# Tuning an antibody Fv against Candida albicans eL22

The target is large ribosomal subunit protein eL22 from Candida albicans.

Target sequence: MAPVTSKKSKSVKKFVVDVAAPVENDVFDQESYVKYLVEHVKVDGIVGNLGNDISITAESDNKVVVVVSGNGSFSGKYLKYLTKKYLKKNQIRDWIRFVSVKQNQYKLQFYAVAEDDEEEEDEE

Starting Fv, with each chain numbered sequentially: VH: QVQLQQSGPRLVRPSQTLSLTCAISGDSVSNRVAAWSWIRQSPSRGLEWLGRTLYFPKWRNDYAVSVKSRITVNPDTSRNQFTLQLNSVTPEDTALYYCARYLLALNAFDIWGQGTLVTVSS VL: QSALTQPASVSGSPGQSITISCTGTSSDVKNLNFVSWYQQHPDKAPKVLLYEVSKRPSGVSSRFSGSKSGNTASLTISGLQAEDQADYHCSSLGSKGIIVFGGGTKLTVL

This is the structural model for those sequences.
Amino acid sequence: MAPVTSKKSKSVKKFVVDVAAPVENDVFDQESYVKYLVEHVKVDGIVGNLGNDISITAESDNKVVVVVSGNGSFSGKYLKYLTKKYLKKNQIRDWIRFVSVKQNQYKLQFYAVAEDDEEEEDEE
Amino acid sequence: QVQLQQSGPRLVRPSQTLSLTCAISGDSVSNRVAAWSWIRQSPSRGLEWLGRTLYFPKWRNDYAVSVKSRITVNPDTSRNQFTLQLNSVTPEDTALYYCARYLLALNAFDIWGQGTLVTVSS
Amino acid sequence: QSALTQPASVSGSPGQSITISCTGTSSDVKNLNFVSWYQQHPDKAPKVLLYEVSKRPSGVSSRFSGSKSGNTASLTISGLQAEDQADYHCSSLGSKGIIVFGGGTKLTVL
């Protein structure tokens, strides 16, 4: 009659987007960005319902944190895709790029020159 | 090479409007990666940021709380310049006034005008 | 000025290193992520030395370096030279796009 226990470790991934530069310059709404991510992340092909496996929060110190556990398929590339769509929707894509700082850590950064689009990098 | 050339009167009477112009060469006032700013300096208060104009994604202005009821910063794209207007001046507005370019990617003022000493006295 | 505090003066001899501090004293400058430093010689406009705490623009000597710890940013000048005698200003983004300057530091080269 002993219950079967599963001791399988859940994989947890944490993604951090530092949005300090545009937020401190008052050209970016962190809560609007979090709301956009919540509404557009697909889970099992369905948007708008994160379930228990994905958490997206606006943290203090101007960071947006995505925590993924369990069976969620979520990557830095997917986060970059959604973020670029958000920037385009808000008509600021030409001013701000999404760049990798290190594994699963990113920041929003202003373009150094108006015409320098080749500095945008794929990561992961 | 980018240069900022200031012009405007050096003596203003109390209660009147201080008006200064900053002409830009080597860049555009509508440069999407810059904000165009006014900063003043006095012995008692040091450097004091007053406000900016920037094109992001539309024209907008942001002003220091201490002066925001009296200040206007305007771009002039046809003349490639920007202006400062500070209303209702007092002797406390006597200062050396600078215009400066703020590069958003640096978060710093990389180019400054030559400075204009404005005296407010009767 | 009350939001960023710098020492009023600092001095050093040629060849020495000196450090100038810039301390955030209010919640408006709590992060110090975007600190810049400016050198100003008498009767001249300020000139940028460092941005984003520690980055040097092209043409600025590697003798100028920057760091931060907690709510204090620091400018260090190594190999002090006579032409380094000037005023030094720190600046930071505050909240809501407002920019704040420190009170300035007069460096005397002995």

All structures and binding outcomes here come from computation, and none has been measured.

## 1. What does VL p.Phe34Tyr do?

Predicted affinity is essentially unchanged, so the starting Fv remains the working design. In CDR-L1, VL Phe34 rests against target Ala20, Ala21 and Glu24. Tyrosine adds a hydrogen bond to the Ala21 backbone but loses touch with Ala20, apparently an even trade.

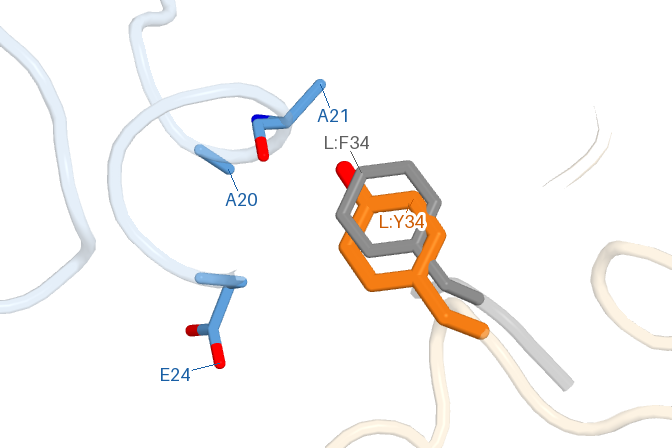
VL p.Phe34Tyr beside target Ala20, Ala21 and Glu24, with the old side chain gray, the new one orange and the target blue. Dashes in these pictures mark polar contacts in a single prediction; some don't hold up in repeat predictions, and the text doesn't count them.

## 2. How do VH p.Leu104Phe and VL p.Gly97Asn fare together?

This candidate is an equivalent predicted binder and is set aside. The larger VH Phe104 in CDR-H3 keeps leucine's contact with target Phe110 and also reaches Asn25. In CDR-L3, VL Asn97 loses glycine's backbone hydrogen bond to target Glu24, so gain and loss may cancel.

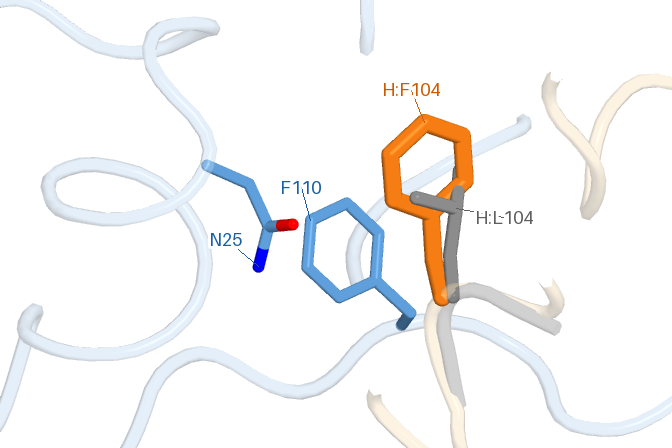
VH p.Leu104Phe with target Asn25 and Phe110.

## 3. What if VH p.Tyr55Leu accompanies VL p.Phe34Tyr?

The pair probably makes a poorer predicted binder. The VL swap is neutral alone, which casts suspicion on VH Leu55 in CDR-H2. Yet leucine keeps the backbone hydrogen bond to target Trp95, and the contacts offer no clear explanation.

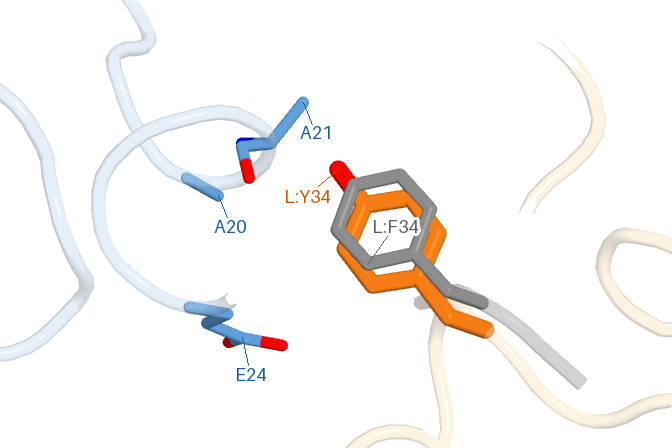
VL p.Phe34Tyr with target Ala20, Ala21 and Glu24.

## 4. What follows from VH p.Arg32Asp with VL p.Ser95Thr?

These swaps are predicted to destabilize the complex severely. VH Arg32 in CDR-H1 lies against target Trp95 and forms a salt bridge with Asp94, while VL Ser95 has no lasting contact. Aspartate could be repelled by this acidic part of the target, but the candidate cannot be placed reliably, and neither swap is tested alone.

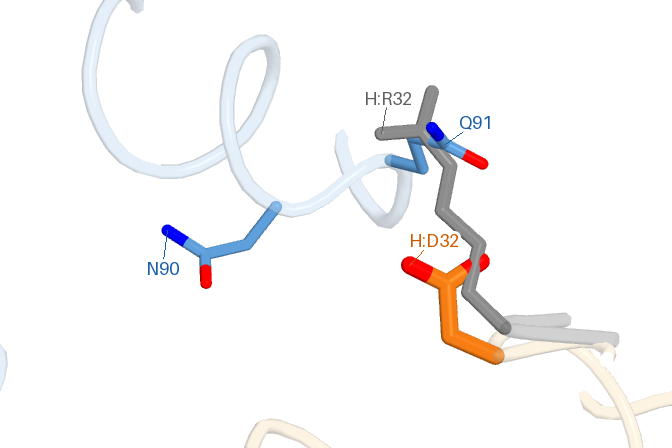
VH p.Arg32Asp near target Asn90 and Gln91, with the old binder overlaid on the new pose.

## 5. Does VH p.Asn107Asp with VL p.Phe34Tyr make a difference?

Predicted affinity decreases. VH Asp107 in CDR-H3 preserves asparagine's hydrogen bond to target Asn25, but VL Tyr34 only grazes the nearby helix, and VH Arg32 loses its salt bridge. Since the tyrosine is harmless alone, the likely cause is the added negative charge, perhaps unwelcome near target Glu24 and Asp26.

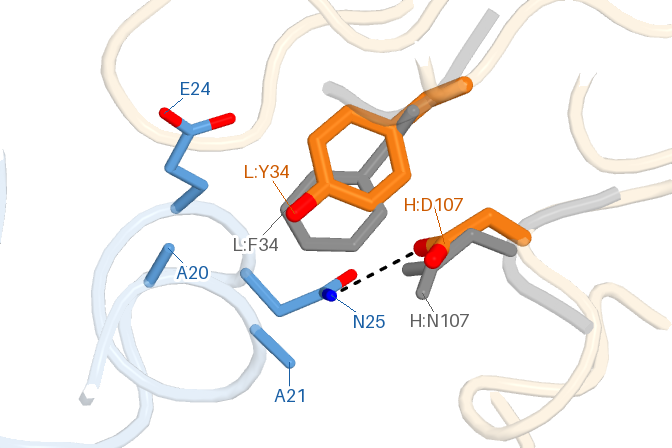
VL p.Phe34Tyr and VH p.Asn107Asp with target Ala20, Ala21, Glu24 and Asn25.

## 6. How does the complex respond to VL p.Gly97Tyr?

The swap is predicted to impair binding, though with some doubt. Tyrosine retains the backbone hydrogen bond to target Glu24 and adds packing against Asn25 and Asp26. Elsewhere, VH Pro57 parts from target Gln91 and VH Ala105 from target Phe110, so the bulky ring may shift the overall fit.

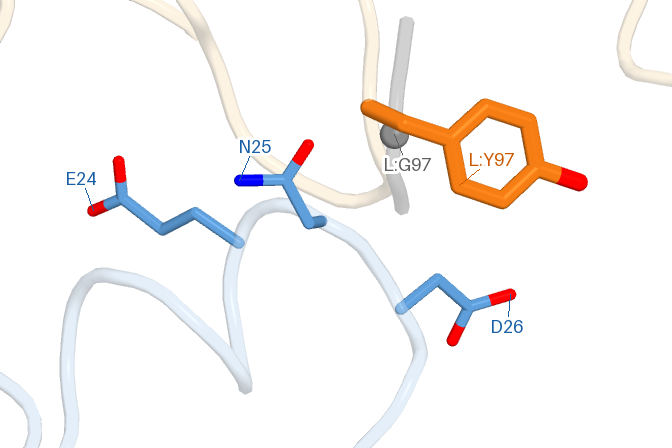
VL p.Gly97Tyr beside target Glu24, Asn25 and Asp26.

## 7. What happens with VH p.Val33Gly?

This candidate is a poorer predicted binder. VH Val33 in CDR-H1 leans on target Tyr111, whereas glycine merely brushes Val113. VH Arg32 and Tyr55 also lose their backbone hydrogen bonds to target Trp95, and the salt bridge to target Asp94 breaks. In this setting, a more flexible loop may unsettle its neighbors.

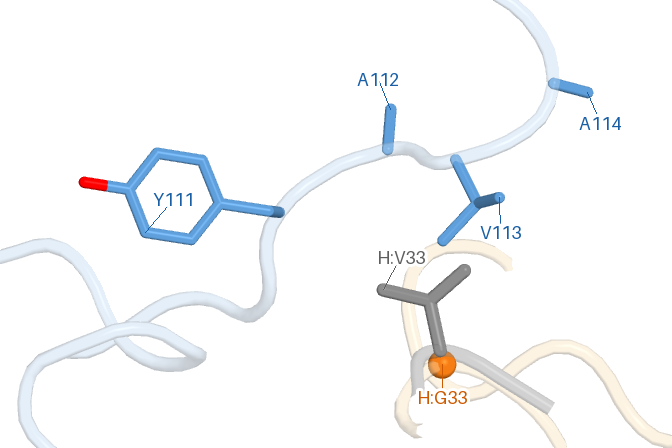
VH p.Val33Gly with target Tyr111, Ala112, Val113 and Ala114.

## 8. Does VH p.Arg32Lys change anything?

Predicted affinity holds level, and arginine stays. Lysine keeps the hydrogen bonds to target Asp94 and Trp95 but moves its charge pairing from Asp94 to target Glu115 and Asp117. The acidic tail seems to offer a flexible, positive side chain alternative partners.

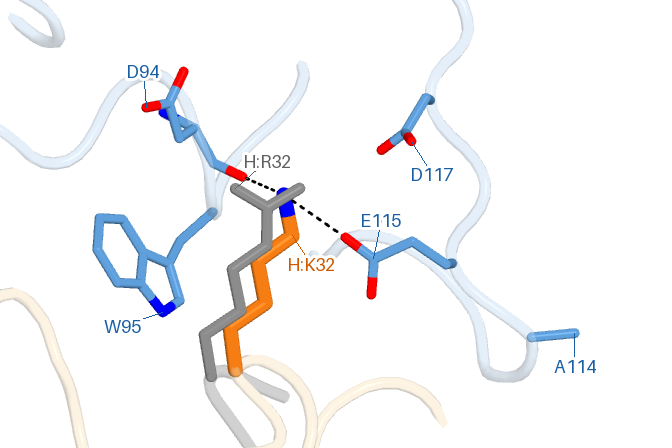
VH p.Arg32Lys with target Asp94, Trp95, Ala114, Glu115 and Asp117.

## 9. What comes of VL p.Asn31Arg with VL p.Ser95Gly?

Together they are predicted to stabilize the complex, and both enter the working design. In CDR-L1, VL Arg31 replaces a hydrogen bond to target Glu24 with a salt bridge. VL Gly95 in CDR-L3 lightly touches the same glutamate, where serine had no regular partner. Charge pairing and backbone freedom could each help, but this candidate cannot separate them.

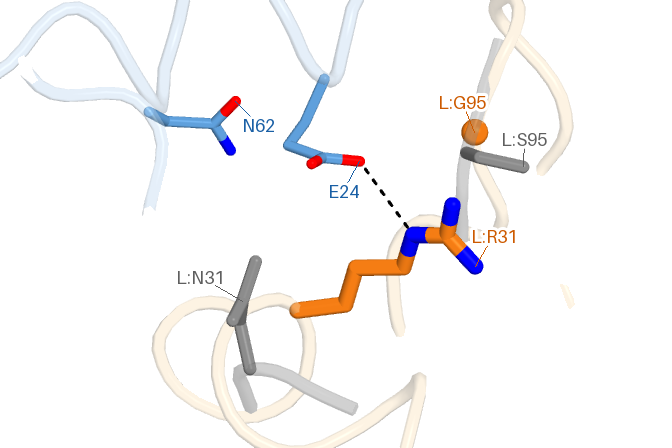
VL p.Asn31Arg and VL p.Ser95Gly with target Glu24 and Asn62.

## 10. What is the effect of VH p.Ala34Val with VH p.Leu106Glu?

The combination is predicted to impair binding. Neither original residue holds the target, and the replacements only skim it, VH Val34 at target Val113 and VH Glu106 at target Ala112. Meanwhile, target Asn25 loses its contacts with VH Asn107 and VL Leu93. That indirect loss may outweigh the polar contacts gained elsewhere.

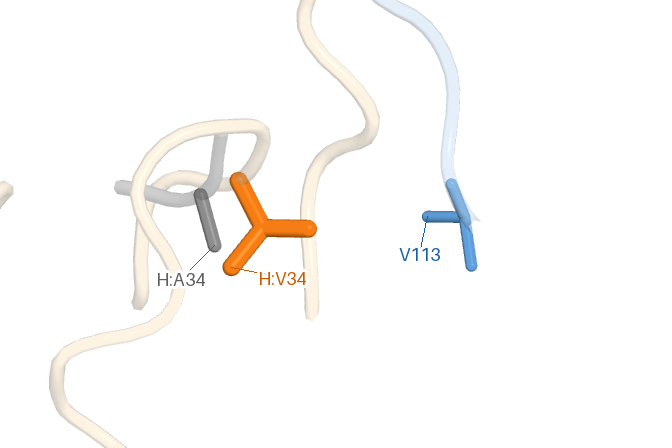
VH p.Ala34Val beside target Val113.

## 11. How does VH p.Pro57Glu fare?

Predicted affinity decreases with this swap. VH Pro57 in CDR-H2 nestles against target Gln91, Ile92 and Trp95, and glutamate keeps only the Ile92 contact. A compact, rigid ring probably suits this largely hydrophobic patch better than a flexible, charged chain.

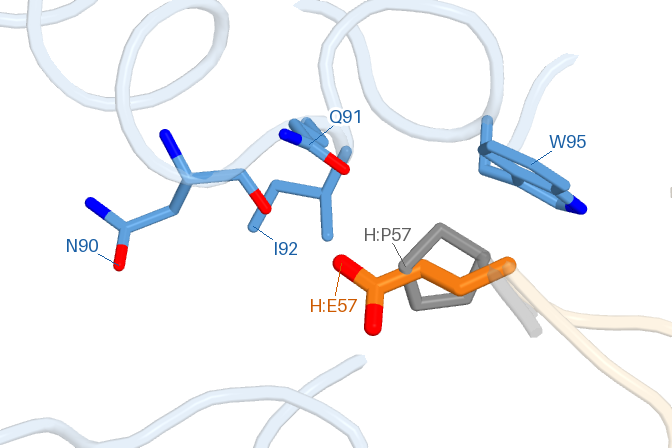
VH p.Pro57Glu with target Asn90, Gln91, Ile92 and Trp95.

## 12. What about VH p.Val33Gly with VL p.Gly95Ser?

Predicted binding is about the same, so neither swap is kept. VH Gly33 gives up target Tyr111, while VL Ser95 grazes target Glu24 much as glycine does. This sequence differs from candidate 7 only by VL Arg31, yet it matches the improved working design, which suggests that the arginine helps.

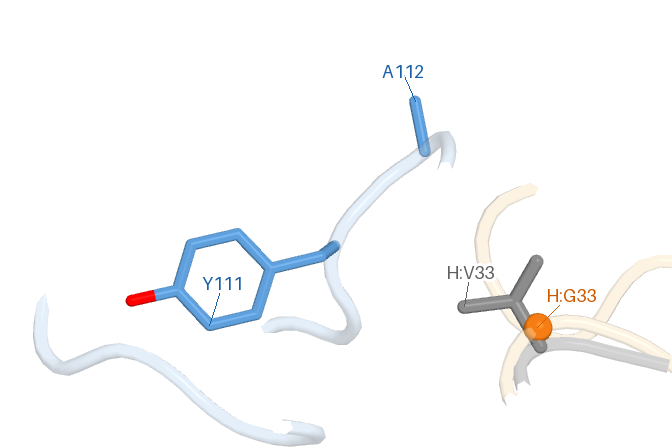
VH p.Val33Gly with target Tyr111 and Ala112.

## 13. Where do VH p.Arg32Tyr and VH p.Lys58Gln lead?

They give a comparable predicted binder, and the working design stands. VH Tyr32 preserves the backbone hydrogen bond and packing with target Trp95 and adds contact with Ala114. VH position 58 in CDR-H2 has no steady partner with either residue. A positive charge at VH position 32 thus looks dispensable.

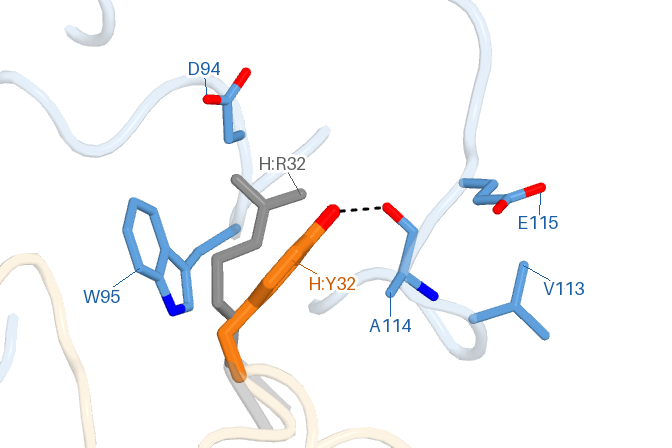
VH p.Arg32Tyr with target Asp94, Trp95, Val113, Ala114 and Glu115.

## 14. What does VH p.Asn107His do?

Predicted affinity probably decreases. Histidine loses asparagine's hydrogen bond to target Asn25 and makes only glancing contact with Ala21, Asn25 and Phe110. Taken with the aspartate candidate, this suggests that the site prefers a small, neutral amide.

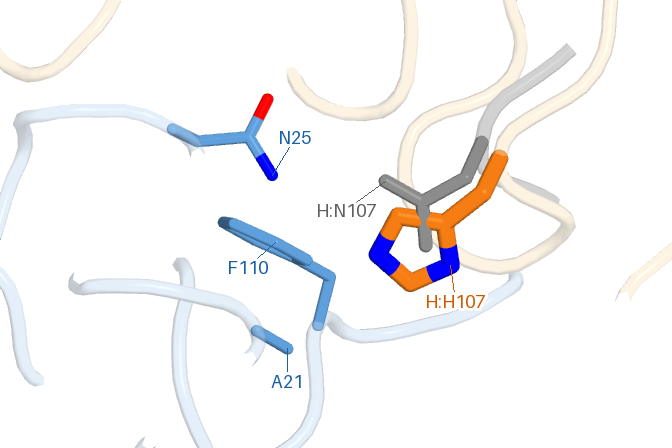
VH p.Asn107His with target Ala21, Asn25 and Phe110.

## 15. How do VH p.Phe56Val and VL p.Gly95Ser play out?

The result is a far poorer predicted binder. VH Phe56 in CDR-H2 sits among target Val27, Ile92, Trp95, Ile96 and Phe110, and the shorter valine reaches only Val27 and Trp95. VL position 95 keeps its faint contact with target Glu24. Lost hydrophobic packing is the likeliest main cause, although the serine may contribute.

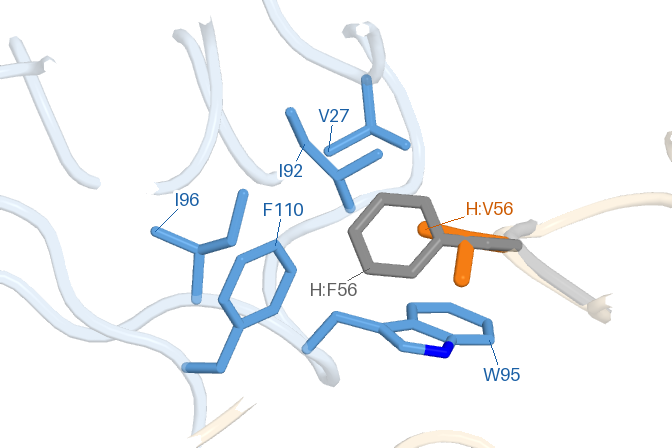
VH p.Phe56Val with target Val27, Ile92, Trp95, Ile96 and Phe110.

## 16. What if VH p.Arg32Ile is paired with VH p.Tyr55Asp?

Predicted affinity hardly moves, and the pair is not carried forward. Both positions keep their hydrogen bonds to target Trp95, which use the binder's backbone and so may tolerate very different side chains. VL Arg31 trades its salt bridge with target Glu24 for a hydrogen bond to the target Ser60 backbone, at no evident net cost.

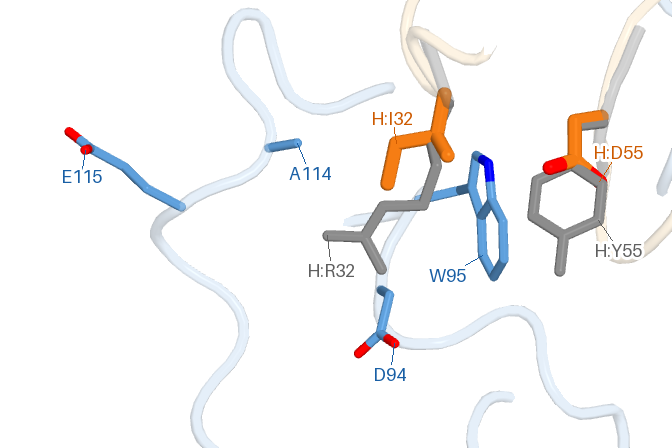
VH p.Arg32Ile and VH p.Tyr55Asp with target Asp94, Trp95, Ala114 and Glu115.

## 17. What does VH p.Val33Gly do alone in the current working design?

Here it is predicted to improve binding, and it is adopted. Glycine again gives up target Tyr111, but unlike in candidate 7, the hydrogen bonds to target Trp95 survive. VH Arg52 gains a bond to target Asn25, though poorer candidates share that bond, so the contacts do not explain the gain. Comparison with candidates 7 and 12 suggests that the outcome depends on having VL Arg31 and Gly95.

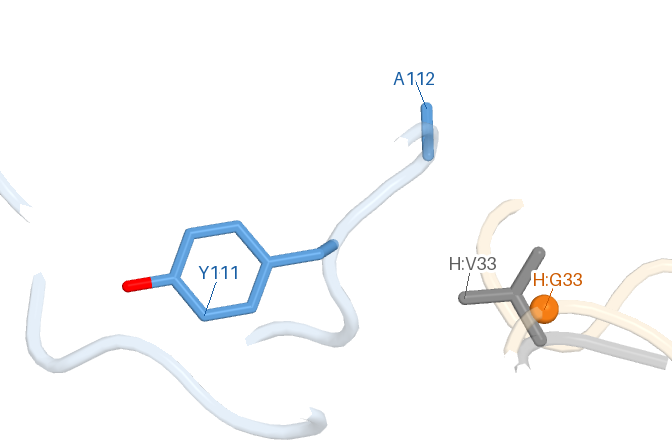
VH p.Val33Gly near target Tyr111 and Ala112.

## 18. Do VH p.Asn31Gly and VH p.Lys58Tyr matter?

Predicted affinity increases slightly, and both swaps join the working design. Neither position, in CDR-H1 and CDR-H2 respectively, holds the target before or after. An effect on loop shape is possible, but the contacts reveal no cause, and neither swap can be credited alone.

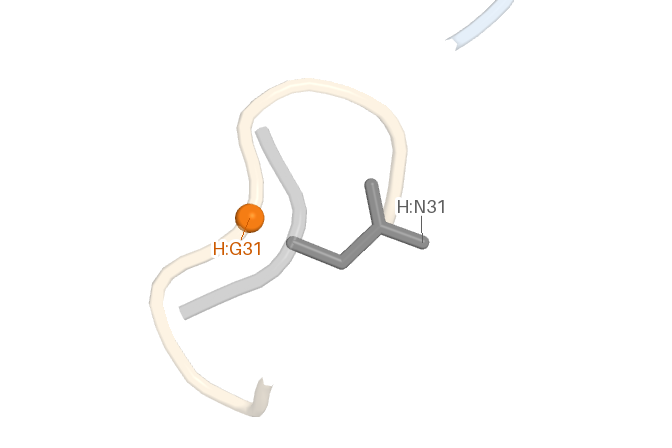
VH p.Asn31Gly, with no target residue close enough to draw.

## 19. How does VH p.Leu106Glu fare by itself?

It leaves predicted binding about where it was and is not kept. Neither leucine nor glutamate engages the target from this CDR-H3 position, though VH Arg32 rearranges its contacts. This hints that the loss in candidate 10 involves VH Val34, although the surrounding sequence now differs.

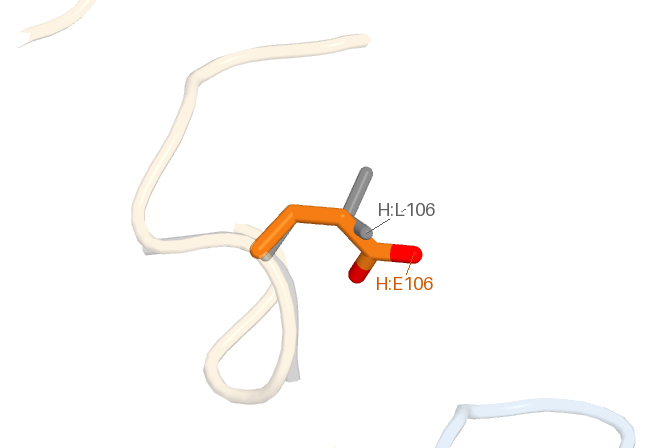
VH p.Leu106Glu, with no target residue near enough to show.

## What this target wants from a binder

Candidate 18 is the best overall and a far better predicted binder than the start. It carries VH p.Asn31Gly, p.Val33Gly and p.Lys58Tyr, plus VL p.Asn31Arg and p.Ser95Gly.

Final sequence: VH: QVQLQQSGPRLVRPSQTLSLTCAISGDSVSGRGAAWSWIRQSPSRGLEWLGRTLYFPYWRNDYAVSVKSRITVNPDTSRNQFTLQLNSVTPEDTALYYCARYLLALNAFDIWGQGTLVTVSS VL: QSALTQPASVSGSPGQSITISCTGTSSDVKRLNFVSWYQQHPDKAPKVLLYEVSKRPSGVSSRFSGSKSGNTASLTISGLQAEDQADYHCSSLGGKGIIVFGGGTKLTVL

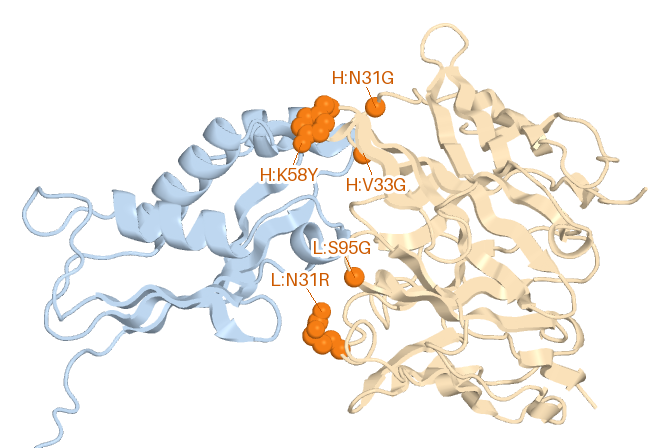
The whole final complex, with the target pale blue, the binder pale orange and side chains that differ from the start as orange spheres.

The predictions favor a hydrophobic center built on CDR-H2. A large aromatic residue at VH position 56 spans the target patch around Ile92, Trp95 and Phe110, with VH Pro57 beside it. VH positions 32 and 55 hold target Trp95 through their backbones and accept several kinds of side chain.

Around the target's Glu24, Asn25 and Asp26, the models prefer a neutral amide at VH position 107, arginine at VL position 31 and glycine at VL positions 95 and probably 97. The arginine may suit the generally acidic surface more than any single partner: in the final complex it rests on target Asp61, while VL Asn33 hydrogen-bonds to target Glu24. Glycine at VH position 33 is favored only alongside both retained VL swaps.

The predictions argue against shrinking VH Phe56, placing an acidic residue at VH position 57 or, on evidence from paired swaps, placing one at VH position 32 or 107. They also give little reason to add bulk just to touch more of the target, since larger residues at VH position 104 and VL position 97 bring no predicted gain.